# A nanobody against a CobW C-terminal domain protein

The target is a CobW C-terminal domain-containing protein from Bacillales, possibly just one domain of it.

Target sequence: MSHTHLFDFEKASQSAGWIKELNEEHTPETEQYGIASFVYRRKRPFHPERLMNWLENWPVEVVRAKGFVWLAPWNDWGILLSQAGTSISIQAAGRWMASYPEEDIQQLLQEEETWGEKWDDTYGDRLTELVLIGIDMNADDIERSLDECLLTDEEMKEDWTRFPNPFPSLLPSS

Starting nanobody: DVQLQASGGGSVQAGGSLRLSCVASQNISRFRAIGWYRQVPGSQRERVALILGDIEIYAGSVEGRFTISRDNAKNSIYLQMNNLKPEDSAVYYCRARSMKDYWGQGTQVTVSS

The site spans a target helix (E49 to E56), the following loop (N57 to V60), strands and their connecting turn (Q83 to Q91), and a C-terminal loop (P166 to L170). Numbering is sequential along each chain, with no antibody scheme.

All structures and binding outcomes here are computed, not measured. Each round edits the reference, the best design so far, and edited residues are always the binder's.

## The CDRs along the helix and strand edge

Round 1 makes L50->I and G53->D. L50 rests against target E56, and G53 grazes target T86 and I88. The predicted effect on binding is strongly unfavorable. No reliable complex emerges; perhaps aspartate crowds a spot sized for glycine, though either edit could be responsible.

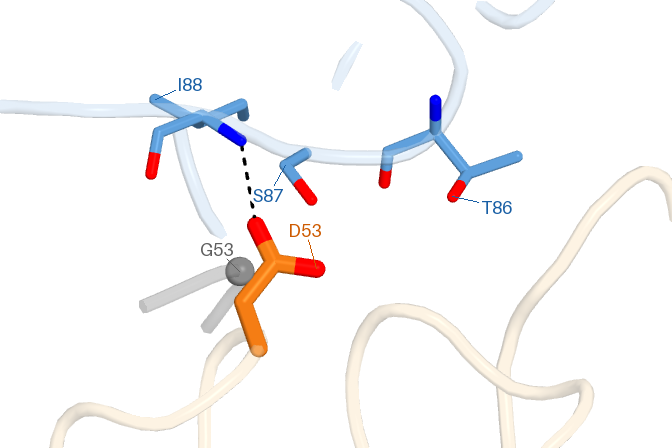
G53->D beside target T86, S87 and I88, with the old side chain gray, the new one orange and target residues blue. Only one of the repeated predictions is pictured each time, with dashes for its possible hydrogen bonds; only those that persist from model to model count as bonds in the text.

Round 2 combines F31->L, R32->S and R97->L. F31 brushes target T86. R32 lies against target W58 and T86 and hydrogen-bonds to the V62 and G85 backbone, while R97 bonds to the backbone of target N57 and W58. Modelled binding drops sharply. The binder has no convincing placement, plausibly because neither replacement matches arginine's reach.

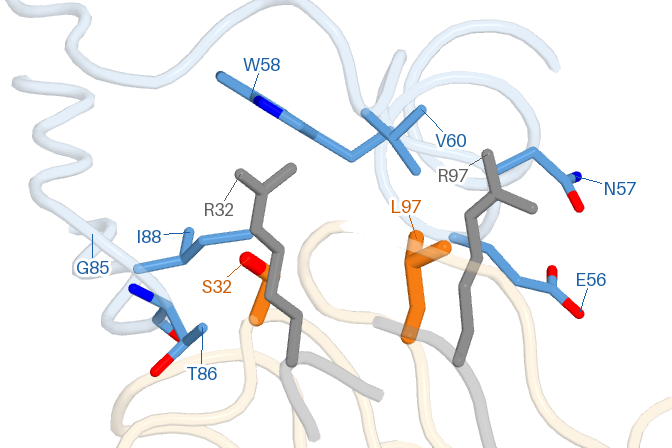
R32->S and R97->L near target N57, W58, G85 and T86.

Round 3 tries A33->L, L52->V and D54->E. A33 skims target E56, L52 sits against target L55 and I88, and D54 hydrogen-bonds to target S87 and pairs backbones with I88. The predicted interaction weakens. L33 packs against target E56 and E54 keeps the hydrogen bonds, but packing on target I88 and L55 fades. Valine is probably too short.

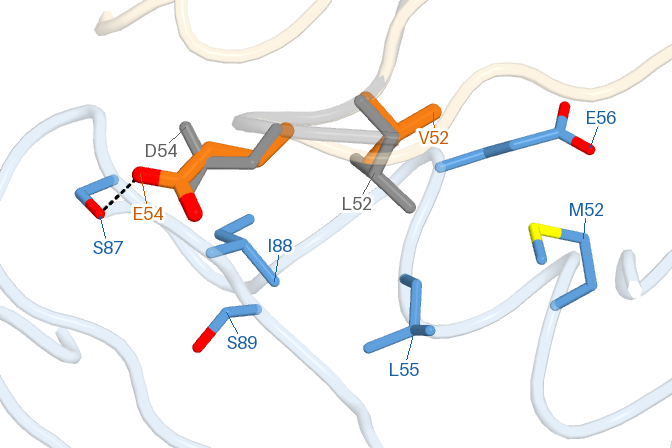
D54->E and L52->V near target L55, S87 and I88.

Round 4 brings A33->G, I55->L and R95->H. A33 is close to target E56, I55 leans on target I90, and R95 salt-bridges target E56 and hydrogen-bonds to N57. The expected effect on affinity is severely detrimental. With no dependable pose, the contacts cannot say which edit matters.

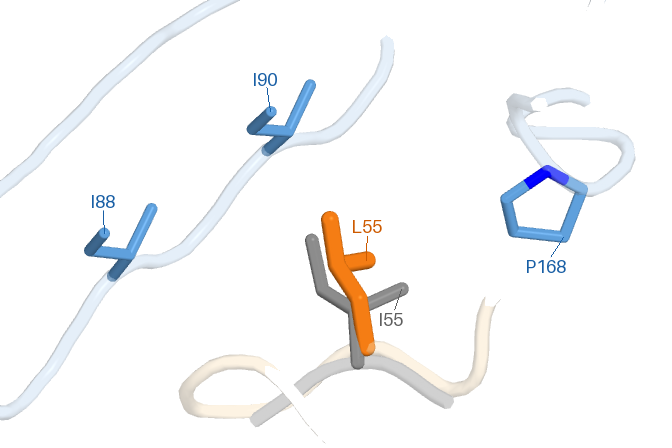
I55->L beside target I88, I90 and P168.

Round 5 introduces R30->Y and A33->F, where the old residues only graze target T86 and E56, respectively. The modelled interface is much less stable. Both rings pack against those residues, but binder D54 loses its bond to target S87. The added bulk may shift the neighboring CDR2.

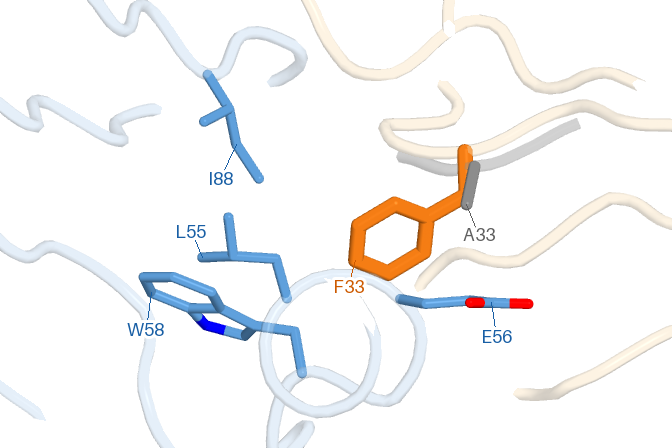
A33->F near target L55, E56 and W58.

Round 6 makes F31->L, G53->T and M99->V. F31 and G53 lie lightly against target T86, and M99 contacts target V60. The prediction for binding is unfavorable. T53 bonds to the backbone of target T86 and I88, yet binder L52 loses its packing, D54 loses its bond to target S87, and V99 hardly reaches target V60. Threonine may wedge CDR2 out of position.

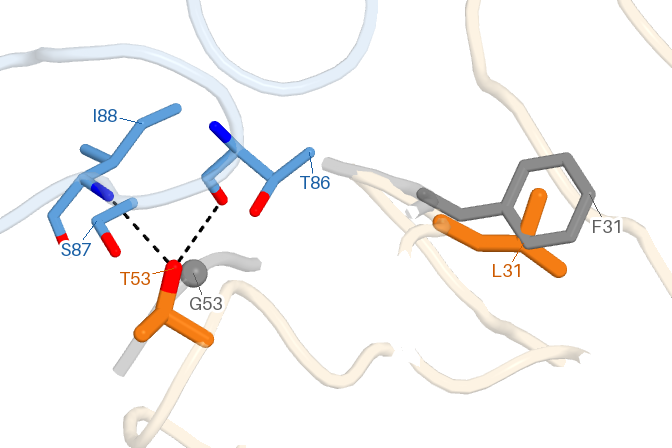
G53->T and F31->L beside target T86, S87 and I88.

Round 7 pairs F31->L, beside target T86, with L52->F, where leucine meets target L55 and I88. Binding falls steeply in the model. F52 additionally reaches target M52, but binder D54 loses its hydrogen bonds to target S87 and I88. The ring probably pushes CDR2 off the strand edge.

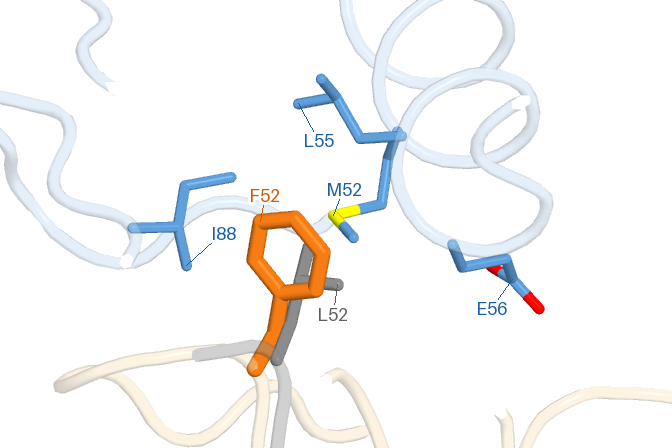
L52->F among target M52, L55 and I88.

## The strand edge and C-terminal loop

Round 8 makes D54->N and I55->L. D54 holds target S87 and I88, and I55 packs only against target I90. The predicted interaction strengthens, and this becomes the reference. N54 keeps the backbone pairing with target I88, packs against S89 and bonds to the I90 backbone. Binder L55 extends from target I90 to F167, P168 and L170.

Unlike aspartate, asparagine can donate a side-chain hydrogen bond, and leucine's shape seems to suit the greasy patch, though the contributions cannot be separated. Round 4 also included I55->L, so its loss probably reflects the accompanying edits.

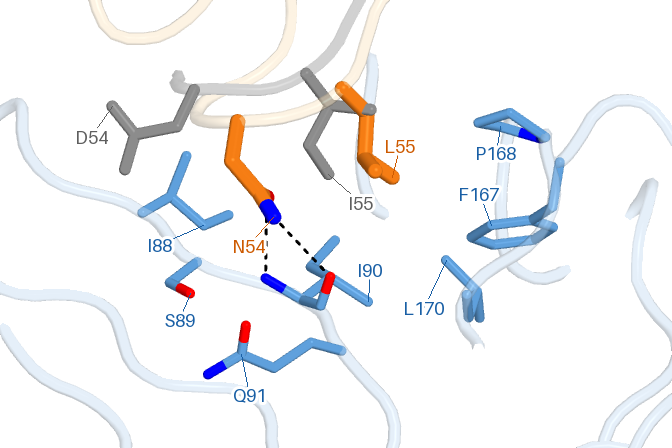
D54->N and I55->L against target I88 to Q91, F167, P168 and L170.

Round 9 tries S29->G, R30->Q and L55->F. S29 and R30 brush target T86, while binder L55 occupies the patch just described. The expected effect on affinity is detrimental. F55 misses target F167, N54 loses its bond to target I90, and M99 slips from target V60. The rigid ring may fit less well than leucine.

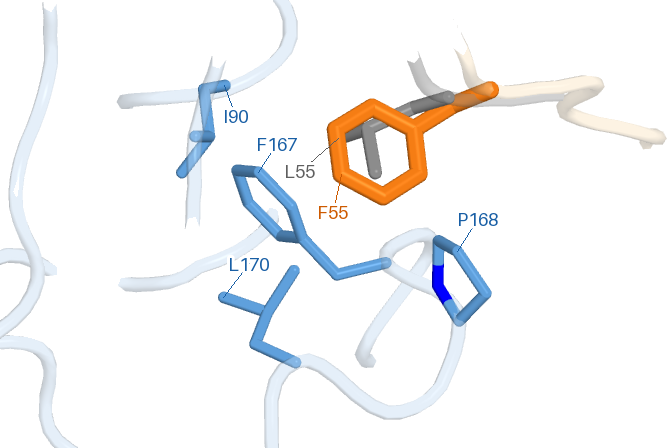
L55->F against target I90, F167, P168 and L170.

## The loop after the helix and its neighbors

Round 10 introduces R97->W and S98->I. R97 bonds to the backbone of target N57 and W58, and S98 skims target V60. The interface is predicted to be far less stable. W97 packs along this loop without those bonds, I98 grazes target T86, and binder R95 trades its salt bridge to target E56 for a backbone bond. The new packing apparently cannot repay the polar losses.

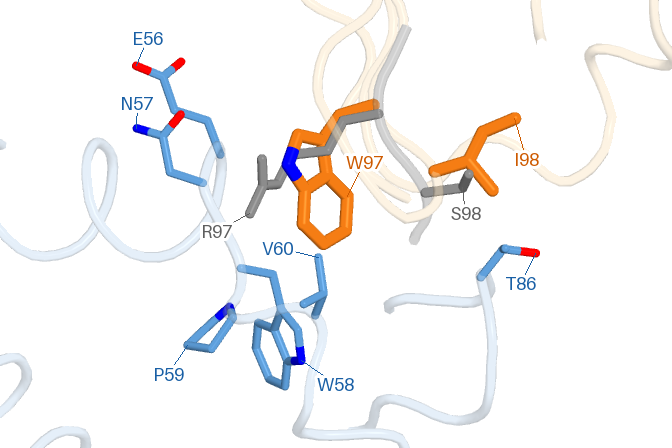
R97->W and S98->I near target N57, W58, V60 and T86.

Round 11 makes L52->I and G53->N. L52 lies by target L55 and I88, and G53 just reaches the latter. The computed effect on binding is heavily unfavorable. No trustworthy pose remains, again consistent with little room at these positions.

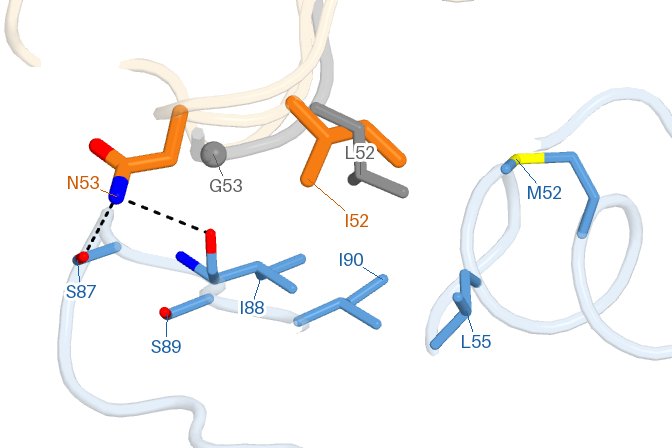
L52->I and G53->N near target L55, S87 and I88.

Round 12 pairs I57->V with S98->G. I57 rests on target M52 and P166, and S98 is marginal to target V60. Modelled binding rises, and both edits carry forward. V57 keeps the same partners, G98 still grazes target V60, and binder M99 loses its packing there, so the contacts do not explain the gain.

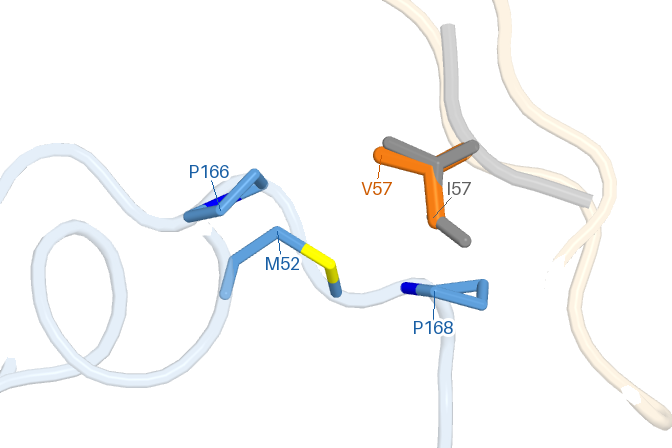
I57->V beside target M52, P166 and P168.

Round 13 tries I28->V and M99->R. I28 has no lasting target contact, and M99 now only skims target V60. The predicted interaction is essentially unaltered, and the reference stays. Neither replacement adds a contact, suggesting both positions are peripheral.

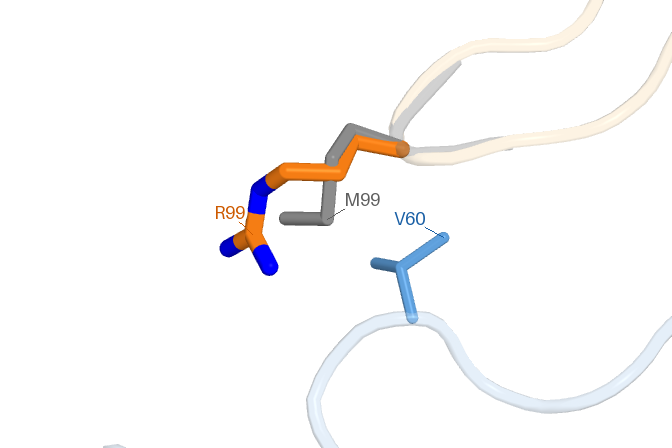
M99->R near target V60.

Round 14 makes S29->K and R95->A. S29 brushes target T86, and R95 engages target E56 and N57. Little effect on affinity is expected, and the reference stands. Neither new residue holds the target, but binder R32 switches its bonds to the backbone of target L55 and E56, and binder R30 bonds to target T86. This rearrangement may offset the lost salt bridge.

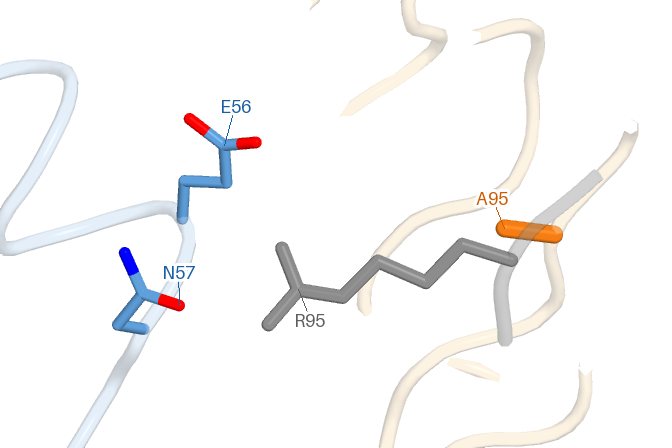
R95->A near target E56 and N57.

## Around target W58 and the turn

Round 15 combines R32->M, A33->L and E56->I. R32 lies against target W58 and T86 and bonds to the P59, V62 and G85 backbone. A33 grazes target E56, and the binder's own E56 grazes target P168. The modelled interface is more stable, giving a new reference.

M32 nestles among target W58, Q83, T86 and I88, L33 packs against target E56, and I56 stays peripheral. Binder R30 gains a backbone bond to target T86, and L52 packs against target I88. Methionine's flexible, nonpolar chain plausibly suits this pocket, although no edit is isolated.

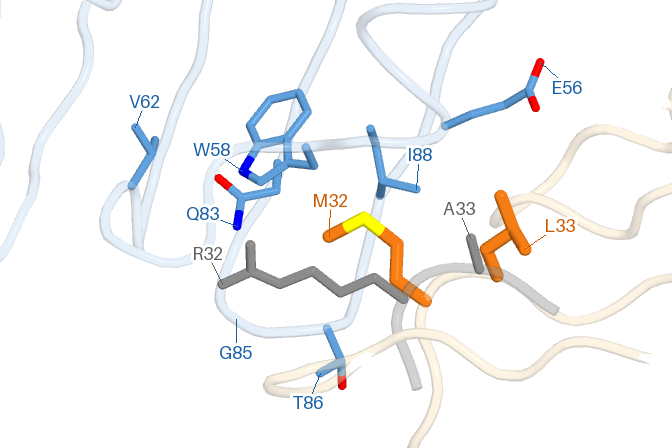
R32->M and A33->L among target E56, W58, Q83, T86 and I88.

Round 16 makes M32->R and R97->L. M32 fills that pocket, while R97 lies against target N57 and bonds to the W58 backbone. The prediction for binding is unfavorable. R32 packs only against target W58 and T86, L97 hardly reaches the loop, and binder R30 and R95 lose bonds to target T86 and N57. Both edits may contribute.

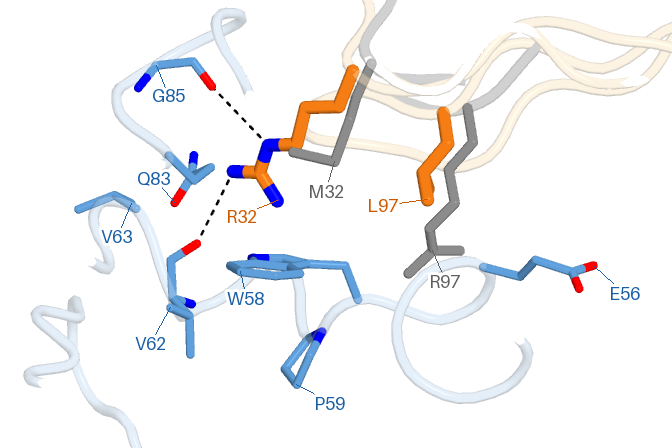
M32->R and R97->L near target E56, W58 and Q83.

Round 17 tries G53->H and R95->E. G53 skims target I88, and R95 bonds to target N57 and the E56 backbone. Binding plunges in the model. No credible complex forms; histidine may crowd the strand, and glutamate may repel target E56.

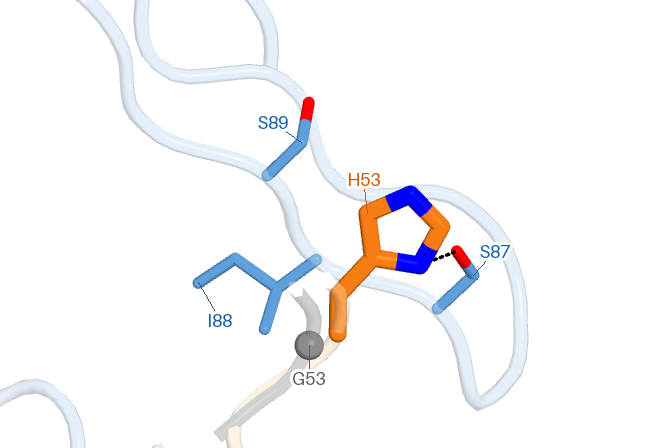
G53->H beside target S87, I88 and S89.

## What this target wants

The best design comes from round 15, with a confidently modelled interface and far better predicted binding than the start. It carries R32->M, A33->L, D54->N, I55->L, E56->I, I57->V and S98->G.

Final sequence: DVQLQASGGGSVQAGGSLRLSCVASQNISRFMLIGWYRQVPGSQRERVALILGNLIVYAGSVEGRFTISRDNAKNSIYLQMNNLKPEDSAVYYCRARGMKDYWGQGTQVTVSS

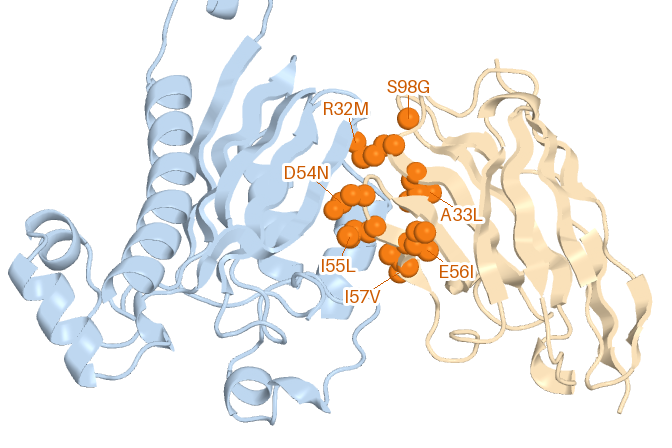
The final complex, with the target pale blue, the binder pale orange and side chains that differ from the start as orange spheres.

The predictions favor moderately sized nonpolar side chains on the binder: M32 beside target W58, L33 and L50 against the helix, L52 on target L55 and I88, L55 between target I90 and the C-terminal loop, and V57 on target M52 and P166.

They also favor polar anchors: binder N54 at the strand edge and R97 at the target W58 backbone. Framework Y37 and R47, never edited, hold target E56, with R47 also reaching E49 and N53. Binder R95 suits this acidic helix, though a design with alanine there is predicted to fare similarly.

The models argue against replacing binder G53, L52 or R97, against aromatics at binder 33 or 55, and against an acid at binder 95. These edits all come with others, so the blame is inferred. Repeatedly, extra packing seems not to pay when it dislodges CDR2 from the strand edge.